Engineer: What stands out on this target is a tyrosine on one of its helices, with lysine and arginine close by and a greasy patch beside it. The target is a MarR family winged helix-turn-helix transcriptional regulator from Clostridium, and the binder is a three-helix miniprotein. How far can I trust what we say about them?

Analyst: As far as you trust a model. Every structure and every outcome here is computed, and none is measured.

Engineer: Here are the two chains, each numbered from its first residue.
Target: MNKNLICELFDDIFSVMPVFSKIILNVGDKVLKENGIAVAHIKVIYMVKRYKKINITDLGKALSSPKSNVTSWTNKLVKMGFVQRVFDEKDRRVIYIKLTDKGEAFFQFYEEALRKSFEEKLWKLSDEDLKLFKDTLDNMRKLVDKIK
Starting binder: DSSDLAYAVLFLAVLAGDAEEVFRIAQEFLNSGFFDDEDDREEFDSVAFVFYMRADERNRRERQ

This is the structural model for those sequences.
Amino acid sequence: MNKNLICELFDDIFSVMPVFSKIILNVGDKVLKENGIAVAHIKVIYMVKRYKKINITDLGKALSSPKSNVTSWTNKLVKMGFVQRVFDEKDRRVIYIKLTDKGEAFFQFYEEALRKSFEEKLWKLSDEDLKLFKDTLDNMRKLVDKIK
Amino acid sequence: DSSDLAYAVLFLAVLAGDAEEVFRIAQEFLNSGFFDDEDDREEFDSVAFVFYMRADERNRRERQ
Repeated sequence: MNKNLICELFDDIFSVMPVFSKIILNVGDKVLKENGIAVAHIKVIYMVKRYKKINITDLGKALSSPKSNVTSWTNKLVKMGFVQRVFDEKDRRVIYIKLTDKGEAFFQFYEEALRKSFEEKLWKLSDEDLKLFKDTLDNMRKLVDKIK
Repeated sequence: DSSDLAYAVLFLAVLAGDAEEVFRIAQEFLNSGFFDDEDDREEFDSVAFVFYMRADERNRRERQ
């Protein structure tokens, strides 16, 4: 085991990996702010879309968040028309949250904005650069698989 | 940059391919007071959730 090389790799990981993550994927926050939405709201939209119908308790578990926070985020999304409350037919104390057509359309817009921003960041790269990037990611995945 | 640790750990979890672990790790950083600047925290939150969504969608497609 080469302890000197391991120390250098430790430093390099913290200098290189954060740059890739921030530069490549730092686009969603701007799209959300421009539309008056926080990250917590898009998380609710995604979880509601993912589970199709979900009550507040399970949504809190899925988001690792207190029910009071989830209720507040859901209230704003209802006001914006992105989600709706549906009462259980047998027990009206049970409330499910469902995505509206407007909420679905907004999520598709958000995903499209993320994709376009990613493409814009990579547009400056040559075909050789893109292949290098792909090979680099493939090699990193191989190493992670060995460490697991 | 103090946030560099959070991004490095997150990226390694993404490469491991476990969507639930990506989410769990992100929540630990977000809820622990790790970020001094709220803008830095919100930025990390947004990036981490994009990673989670893509991993989660991929896992669901592979199961079908």
The tyrosine is target Tyr46. Binder helix 3 runs past it, with Phe49, Tyr52, Met53, Asp56 and Arg60 all touching it. Helix 1 lies along target Phe14, Met17 and Pro18, and helix 2 reaches Leu63 and Lys43. The starting binder is the first template.

The first candidate makes two changes on helix 3, S46E and R60L. Ser46 hydrogen-bonds to the backbone of target Asp29. Arg60 hydrogen-bonds to Tyr46 but sits against Arg50, a like charge. Does the S46E and R60L variant weaken or strengthen the association with the target?

Analyst: It is predicted to strengthen it, so both changes enter the template. Glu46 now hydrogen-bonds to the backbone of Gly28 and to Tyr110, and touches Val39. Leu60 keeps only its contact with Arg50. The longer acidic side chain's extra reach probably helps, as may removing the arginine's repulsion, but the two are not separated.

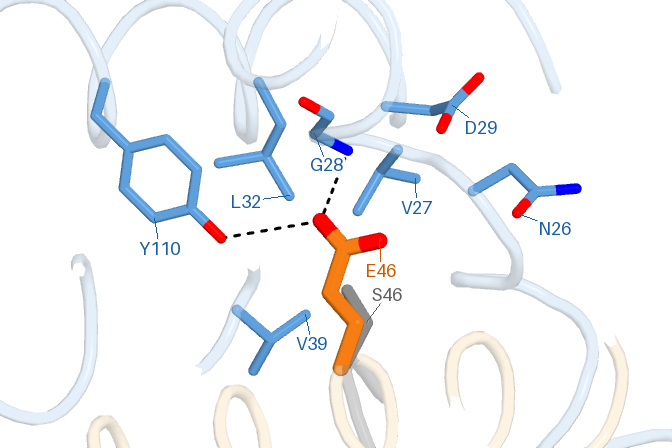
Close-up of S46E with target residues Gly28, Asp29, Val39 and Tyr110; the old side chain is gray, the new one orange and the target's residues blue. The close-ups each come from a single predicted structure, whose polar contacts are dashed; some don't hold up in repeat predictions, and the text doesn't count them.

Engineer: Next come E43R, F51L and E57Q, all on helix 3. Glu43 rests on target Leu25, Phe51 on Ser21 and Ile24, and Glu57 on Tyr46, uncomfortably near Glu111. Do these changes improve binding, or are they a liability?

Analyst: Neither; the prediction is neutral, and the template stays. Arg43 moves to Asn26 and Leu51 to Leu25, while Gln57 keeps Tyr46 and gains a hydrogen bond to Glu111. Swapping a repulsion for a hydrogen bond looks favorable, but any gain may be offset elsewhere.

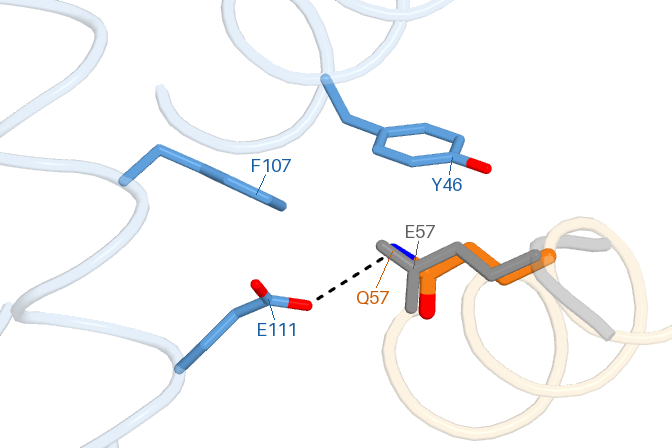
Close-up of E57Q with target residues Tyr46, Phe107 and Glu111.

Engineer: The next candidate has L15I on helix 1 and F49A on helix 3. Leu15 touches target Met17, Met140 and Val144; Phe49 lies against Lys43 and Tyr46. Should I expect this to leave binding intact, or change it?

Analyst: Change it, for the worse, by prediction; the template stands. Ile15 gives up Met17 but picks up Arg141. Ala49 keeps Lys43 and loses Tyr46. Alanine is probably too small to replace the phenylalanine ring there, though L15I could share the blame.

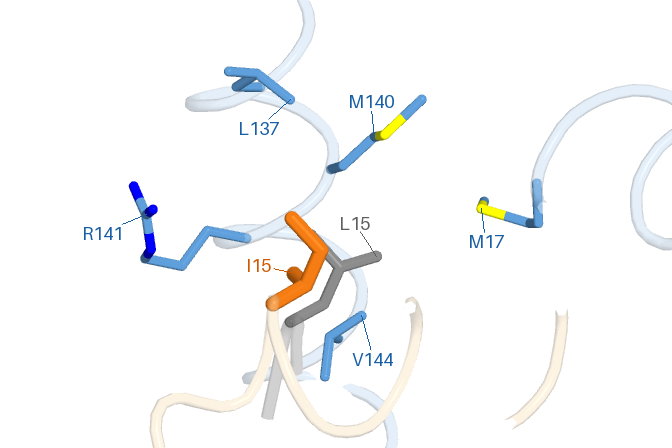
Close-up of L15I with target residues Met17, Leu137, Met140, Arg141 and Val144.

Engineer: Now Q27M on helix 2 with D56W on helix 3. Gln27 makes only loose contact around target Lys43, Leu63 and Ser64. Asp56 hydrogen-bonds to Tyr46 and forms a salt bridge with Arg50. Does the pair weaken or strengthen the association?

Analyst: It is expected to do neither, so nothing is carried forward. Met27 settles on Ser64, and Trp56 lies over Arg50 without the salt bridge. The contacts don't show what makes up for that loss.

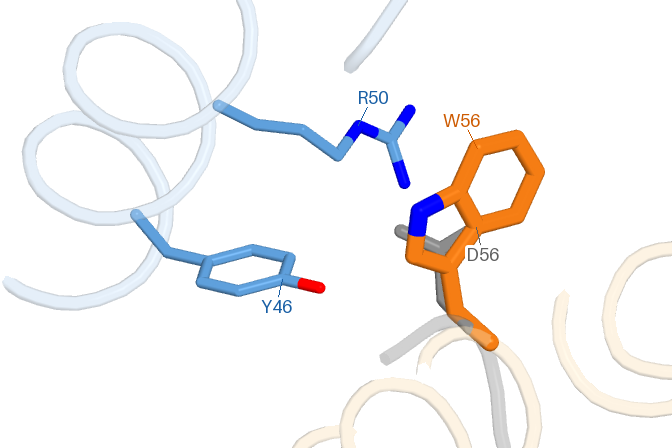
Close-up of D56W with target residues Tyr46 and Arg50.

Engineer: Two trims on helix 3 follow, E46D and E57S. Glu46 holds the Gly28 backbone and Tyr110; Glu57 touches Tyr46 near the like-charged Glu111. An improvement, or a liability?

Analyst: Neither; it is modelled as neutral, and the template is unchanged. Asp46 retains only Val39, and Ser57 meets Tyr46 through a backbone hydrogen bond. Aspartate is one carbon shorter, which probably explains its lost hydrogen bonds. Relief of the Glu57 repulsion might compensate.

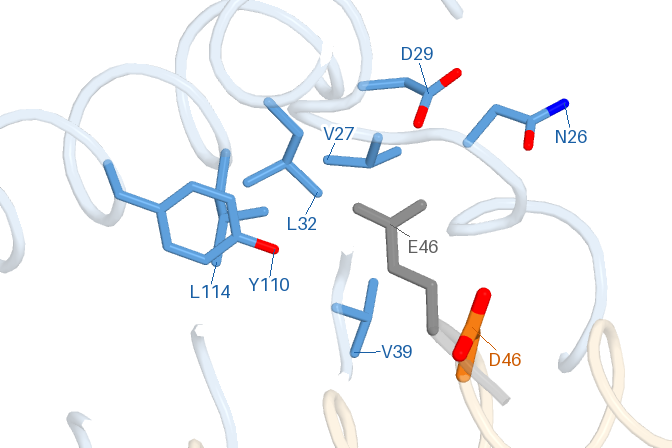
Close-up of E46D with target residues Val27, Asp29, Val39, Tyr110 and Leu114.

Engineer: N31S on helix 2 and F51Y on helix 3 are next. Asn31 grazes target Ser64, while Phe51 covers Ser21 and Ile24. Should I expect binding to stay intact, or change?

Analyst: Stay intact, according to the prediction; the template holds. Ser31 touches nothing lasting. Tyr51 keeps Phe51's contacts and adds hydrogen bonds to the backbone of Phe20 and Ser21. The added hydroxyl is evidently tolerated, but it brings no predicted gain.

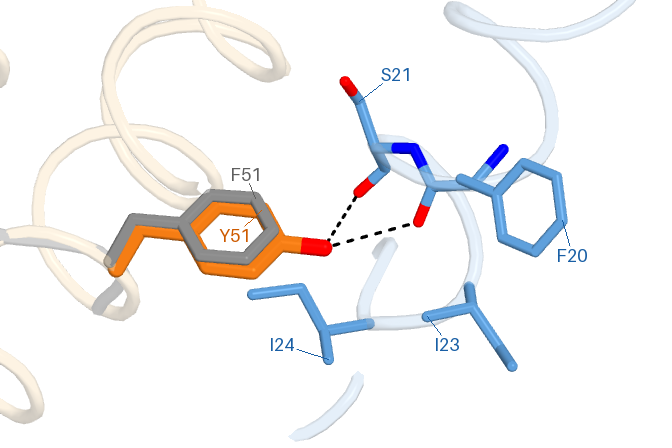
Close-up of F51Y with target residues Phe20, Ser21, Ile23 and Ile24.

Engineer: This candidate carries D1Q at the N-terminus, F23H on helix 2 and M53N on helix 3. Asp1 forms a salt bridge with target Lys22, Phe23 covers Leu63, and Met53 sits on Tyr46 and Phe107. Weaker or stronger?

Analyst: Weaker, by prediction, so all three are dropped. Gln1 loses Lys22 altogether. His23 keeps Leu63 and adds a hydrogen bond to Ser64, while Asn53 loses Phe107. A neutral glutamine can't replace a salt bridge, and a small polar asparagine suits an aromatic neighbor less than methionine does. Either could be responsible.

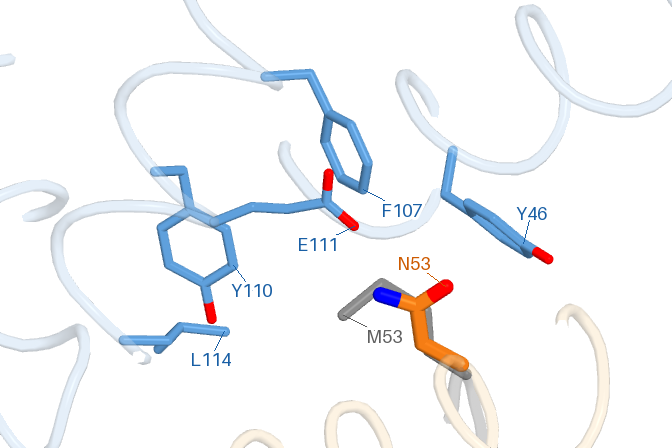
Close-up of M53N with target residues Tyr46, Phe107, Tyr110, Glu111 and Leu114.

Engineer: Then D4P and Y7S on helix 1, with Y52D on helix 3. Asp4 pairs with target Lys22 and touches Pro18. Tyr7 covers Pro18, Ser21 and Lys22, and Tyr52 lies on Tyr46 and Met47. Do these improve binding, or are they a liability?

Analyst: They are a large predicted liability, and the template stays. Pro4 and Ser7 each keep only Pro18, and Asp52 contacts nothing. Two broad aromatic surfaces and a salt bridge disappear together, which likely accounts for the size of the drop but not for each change's share.

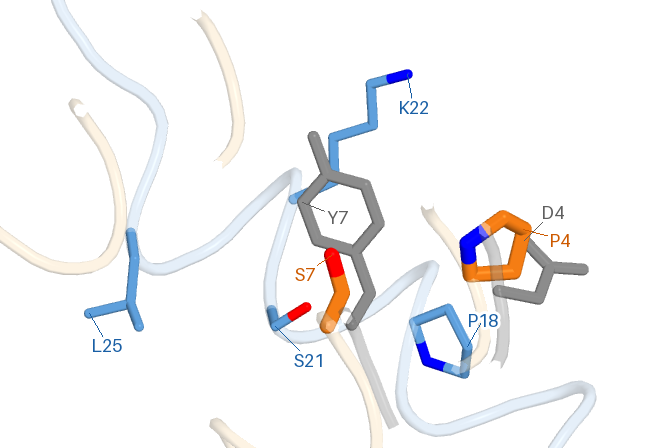
Close-up of Y7S and D4P with target residues Pro18, Ser21, Lys22 and Leu25.

Engineer: Three tyrosines come next: L5Y on helix 1, F49Y and E57Y on helix 3. Leu5 touches target Phe14, Phe49 touches Lys43 and Tyr46, and Glu57 touches Tyr46 close to Glu111. Will binding stay intact, or change?

Analyst: Change, for the worse, in the model's view; none is kept. Tyr5 and Tyr49 hold the same neighbors as before, and Tyr57 spreads over Tyr46, Lys49 and Phe107. Those contacts don't explain the loss. Glu46 does lose its hydrogen bond to Tyr110, so crowding nearby is possible.

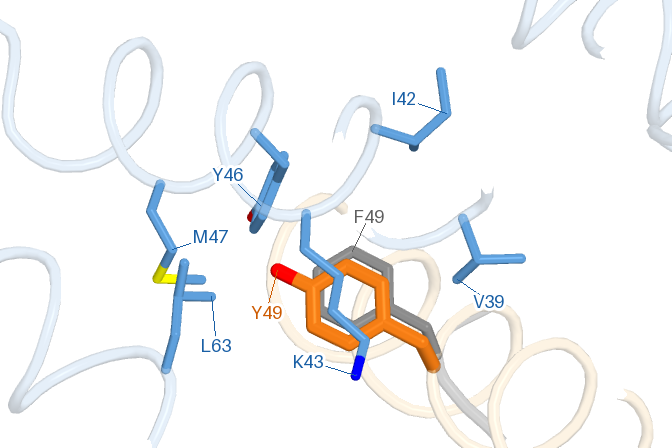
Close-up of F49Y with target residues Val39, Ile42, Lys43, Tyr46, Met47 and Leu63.

Engineer: L12K on helix 1 goes with D56L on helix 3. Leu12 sits on target Ile13 and Met17; Asp56 still has its Arg50 salt bridge and Tyr46 hydrogen bond. Does this weaken or strengthen the association?

Analyst: It is predicted to weaken it, so the template keeps Leu12 and Asp56. Lys12 comes away from Ile13 and Met17, and Leu56 touches Tyr46 and Arg50 without any polar bond. A charged lysine is a poor match for that oily patch. D56W also lost the salt bridge, at no predicted cost, so L12K may matter more, though that isn't isolated.

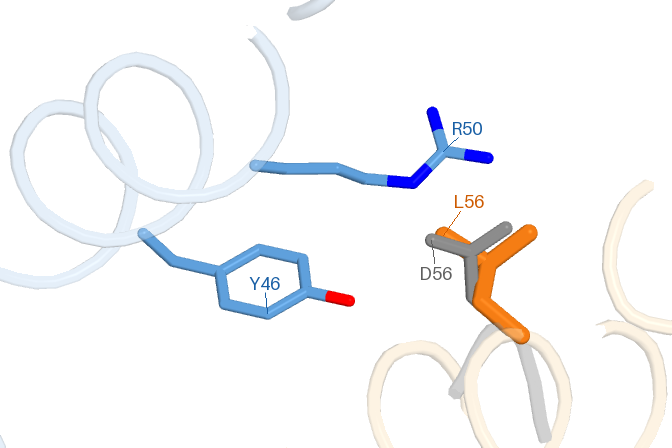
Close-up of D56L with target residues Tyr46 and Arg50.

Engineer: Now D4W on helix 1 and E57R on helix 3. Asp4 has its salt bridge to target Lys22, and Glu57 its awkward proximity to Glu111. An improvement, or a liability?

Analyst: A liability, by prediction; the template is untouched. Trp4 spreads over Pro18, Val19 and Lys22, and Arg57 gains a salt bridge with Glu111. That gain evidently isn't enough. Losing the negative charge beside Lys22 is a plausible cause.

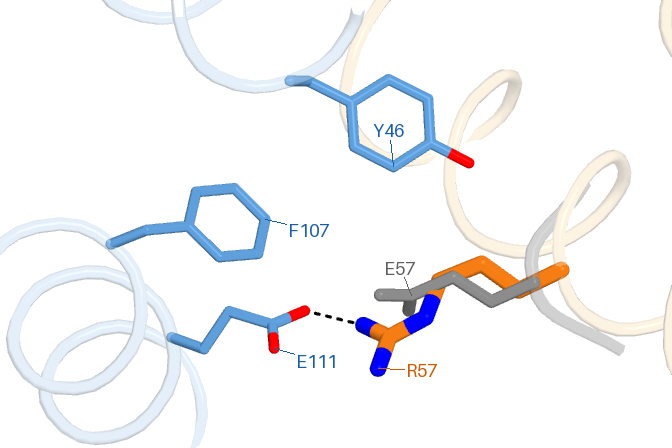
Close-up of E57R with target residues Tyr46, Phe107 and Glu111.

Engineer: Q27R on helix 2 joins E46D and F49W on helix 3. Gln27 is loosely placed near target Lys43, Glu46 bonds to Gly28 and Tyr110, and Phe49 covers Lys43 and Tyr46. Binding intact, or changed?

Analyst: Changed, for the worse, the prediction says, so nothing carries over. Arg27 faces Lys43, Asp46 keeps only Val39, and Trp49 reaches Val39, Lys43, Tyr46, Met47 and Leu63. More contact for the tryptophan doesn't rescue the candidate. Like charges at Lys43 may contribute.

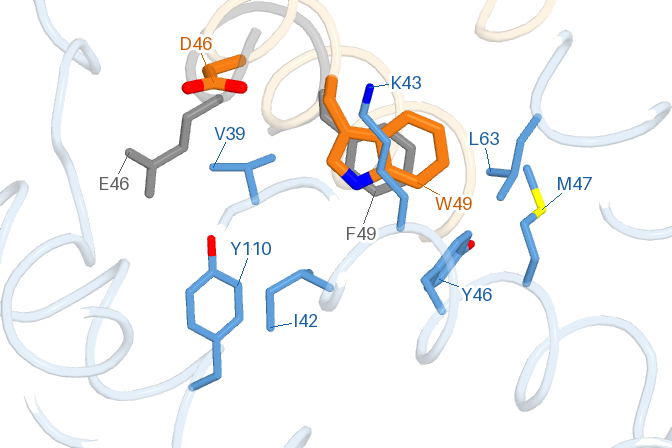
Close-up of F49W and E46D with target residues Val39, Lys43, Tyr46, Met47, Leu63 and Tyr110.

Engineer: Y7K and A8G on helix 1 are combined with E46D on helix 3. Tyr7 covers target Pro18, Ser21 and Lys22, Ala8 touches Pro18, and Glu46 is as before. Weaker or stronger?

Analyst: Weaker, as modelled, and the template stays. Lys7 merely grazes Ser21, Gly8 has only a faint contact with Met17, and Asp46 again keeps just Val39. Replacing an aromatic ring with a positive charge near Lys22 is the likeliest problem, but three changes came together.

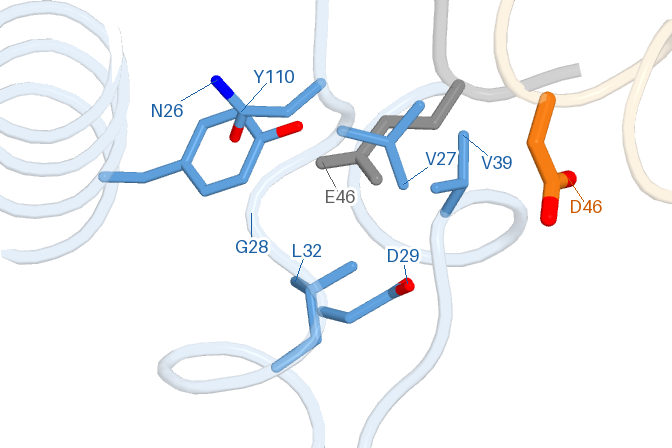
Close-up of E46D with target residues Gly28, Asp29, Val39 and Tyr110.

Engineer: F11I on helix 1 and V47R on helix 3 follow. Phe11 touches target Met17, Phe20 and Ser21; Val47 touches Ile24 and Leu25. Do they improve binding, or are they a liability?

Analyst: Neither; the computed effect is neutral, and neither is adopted. Ile11 loses Phe20. Arg47 hydrogen-bonds to the backbone of Lys22 and Leu25 but comes near Lys121. New hydrogen bonds and new repulsion may roughly cancel.

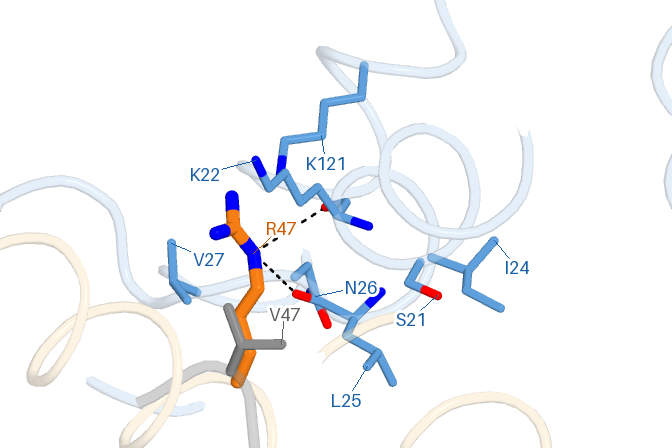
Close-up of V47R with target residues Ser21, Lys22, Ile24, Leu25, Val27 and Lys121.

Engineer: Next are A8T on helix 1, F23Y on helix 2 and E57Q on helix 3. Ala8 touches target Pro18, Phe23 covers Leu63, and Glu57 sits on Tyr46 near Glu111. Should I expect binding to stay intact, or change?

Analyst: Change, for the better, by prediction, and all three enter the template. Thr8 reaches Phe14 and Met17. Tyr23 keeps Leu63 and hydrogen-bonds to its backbone, and Gln57 hydrogen-bonds to Glu111. Added polar bonds without lost greasy contact fit the gain, but no single change can claim it.

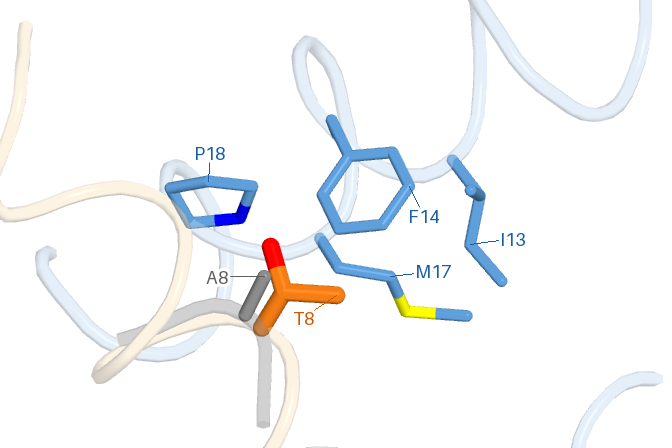
Close-up of A8T with target residues Ile13, Phe14, Met17 and Pro18.

Engineer: On that new template, I25T on helix 2 joins E42R and V47T on helix 3. Ile25 touches nothing on the target, Glu42 brushes Val39, and Val47 covers Ser21, Ile24 and Leu25. Weaker or stronger?

Analyst: Neither, by prediction, so the template stays. Thr25 and Arg42 make no lasting contact, and Thr47 keeps only Ile24. Valine and threonine are close in size, which may be why the swap is tolerated.

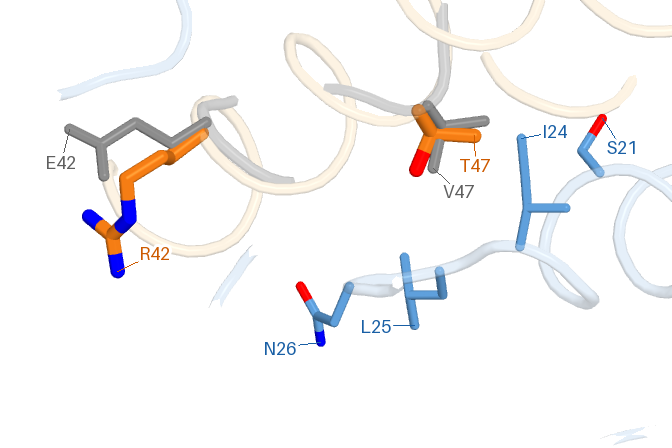
Close-up of V47T and E42R with target residues Ser21, Ile24, Leu25 and Asn26.

Engineer: V47T returns with V50I and R63N, all on helix 3. Val50 touches target Ile24 and Leu114, and Arg63 lies near the like-charged Arg50. An improvement, or a liability?

Analyst: Neither; it is predicted neutral, and the template is kept. Thr47 again holds only Ile24, Ile50 has the same neighbors as Val50, and Asn63 touches nothing. Removing a repulsion so near the chain's end buys no visible gain.

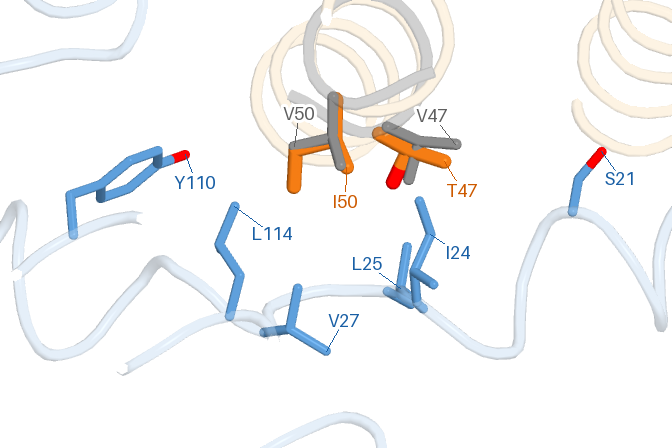
Close-up of V50I and V47T with target residues Ser21, Ile24, Leu25, Val27, Tyr110 and Leu114.

Engineer: E42R and V50I come back with F51M, again on helix 3. Glu42 only brushes target Val39, Val50 touches Ile24 and Leu114, and Phe51 covers Ser21 and Ile24. Intact, or changed?

Analyst: Intact, the model suggests, and nothing is adopted. Arg42 now forms a salt bridge with Asp29, while Ile50 and Met51 keep the old contacts. A salt bridge at this edge seems to add little.

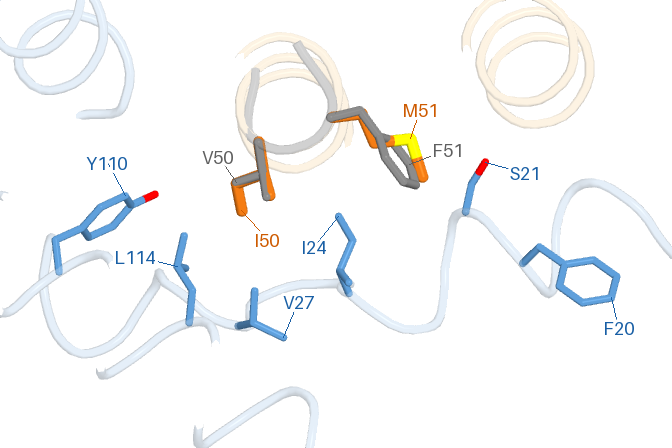
Close-up of V50I and F51M with target residues Phe20, Ser21, Ile24, Val27, Tyr110 and Leu114.

Engineer: V9A on helix 1 goes with V50I on helix 3. Val9 doesn't touch the target; Val50 still meets Ile24 and Leu114. Weaker or stronger?

Analyst: Neither, by prediction, and the template stands. Ala9 also touches nothing, and Ile50 keeps both neighbors. One extra carbon on an already greasy side chain apparently changes little.

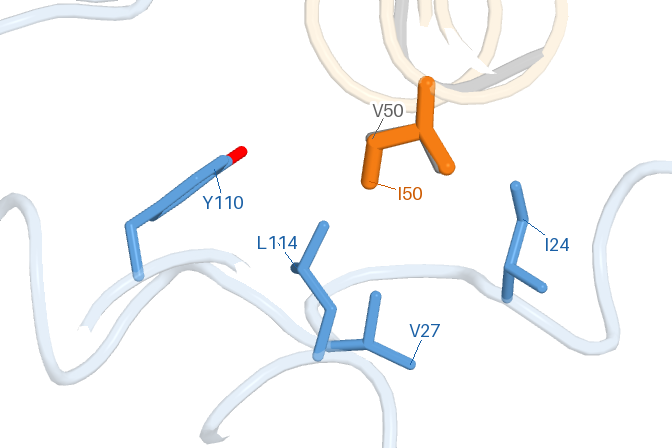
Close-up of V50I with target residues Ile24, Val27, Tyr110 and Leu114.

Engineer: Which design is the overall best, then?

Analyst: The current template: the starting binder plus S46E, R60L, A8T, F23Y and E57Q. It is predicted to bind better than the start, but whether it really binds is unknown.
Best design: DSSDLAYTVLFLAVLAGDAEEVYRIAQEFLNSGFFDDEDDREEFDEVAFVFYMRADQRNLRERQ

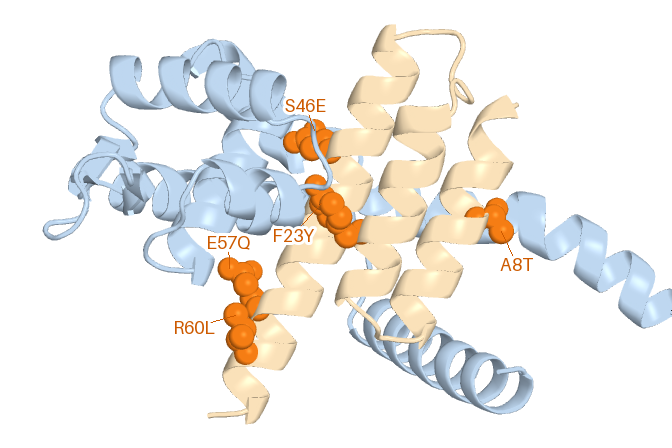
The whole final complex, with the target pale blue, the binder pale orange and the side chains that differ from the start shown as orange spheres.

Engineer: What does this target want from a binder?

Analyst: The predictions favor a greasy, partly aromatic face with acids placed against the target's basic residues. Around Tyr46, keep Phe49: alanine, tyrosine and tryptophan there all sat in weaker candidates, though never alone. Tyr52 and Met53 also look worth keeping. On helix 1, keep Tyr7 over Pro18 and Lys22, and Leu12 on the oily patch at Ile13 and Met17; lysine appeared in a weaker candidate at each position.

Near Lys22, favor acids at positions 1 and 4, since every candidate that lost one was predicted weaker. At position 46, glutamate reaches Gly28, but aspartate was neutral in one candidate, so the preference is mild. Asp56 pairs with Arg50, yet its loss was tolerated once. Near Glu111, glutamine at 57 is a sound choice; tyrosine and arginine came with losses. Tyrosine at 23 suits Leu63 and its backbone.

Positions 47, 50 and 51 accepted every substitution tried without a predicted gain, so they offer freedom more than improvement. Above all, avoid stripping aromatic rings and acids from the Pro18 and Lys22 edge together, or putting new positive charge beside the target's lysines without something to repay it.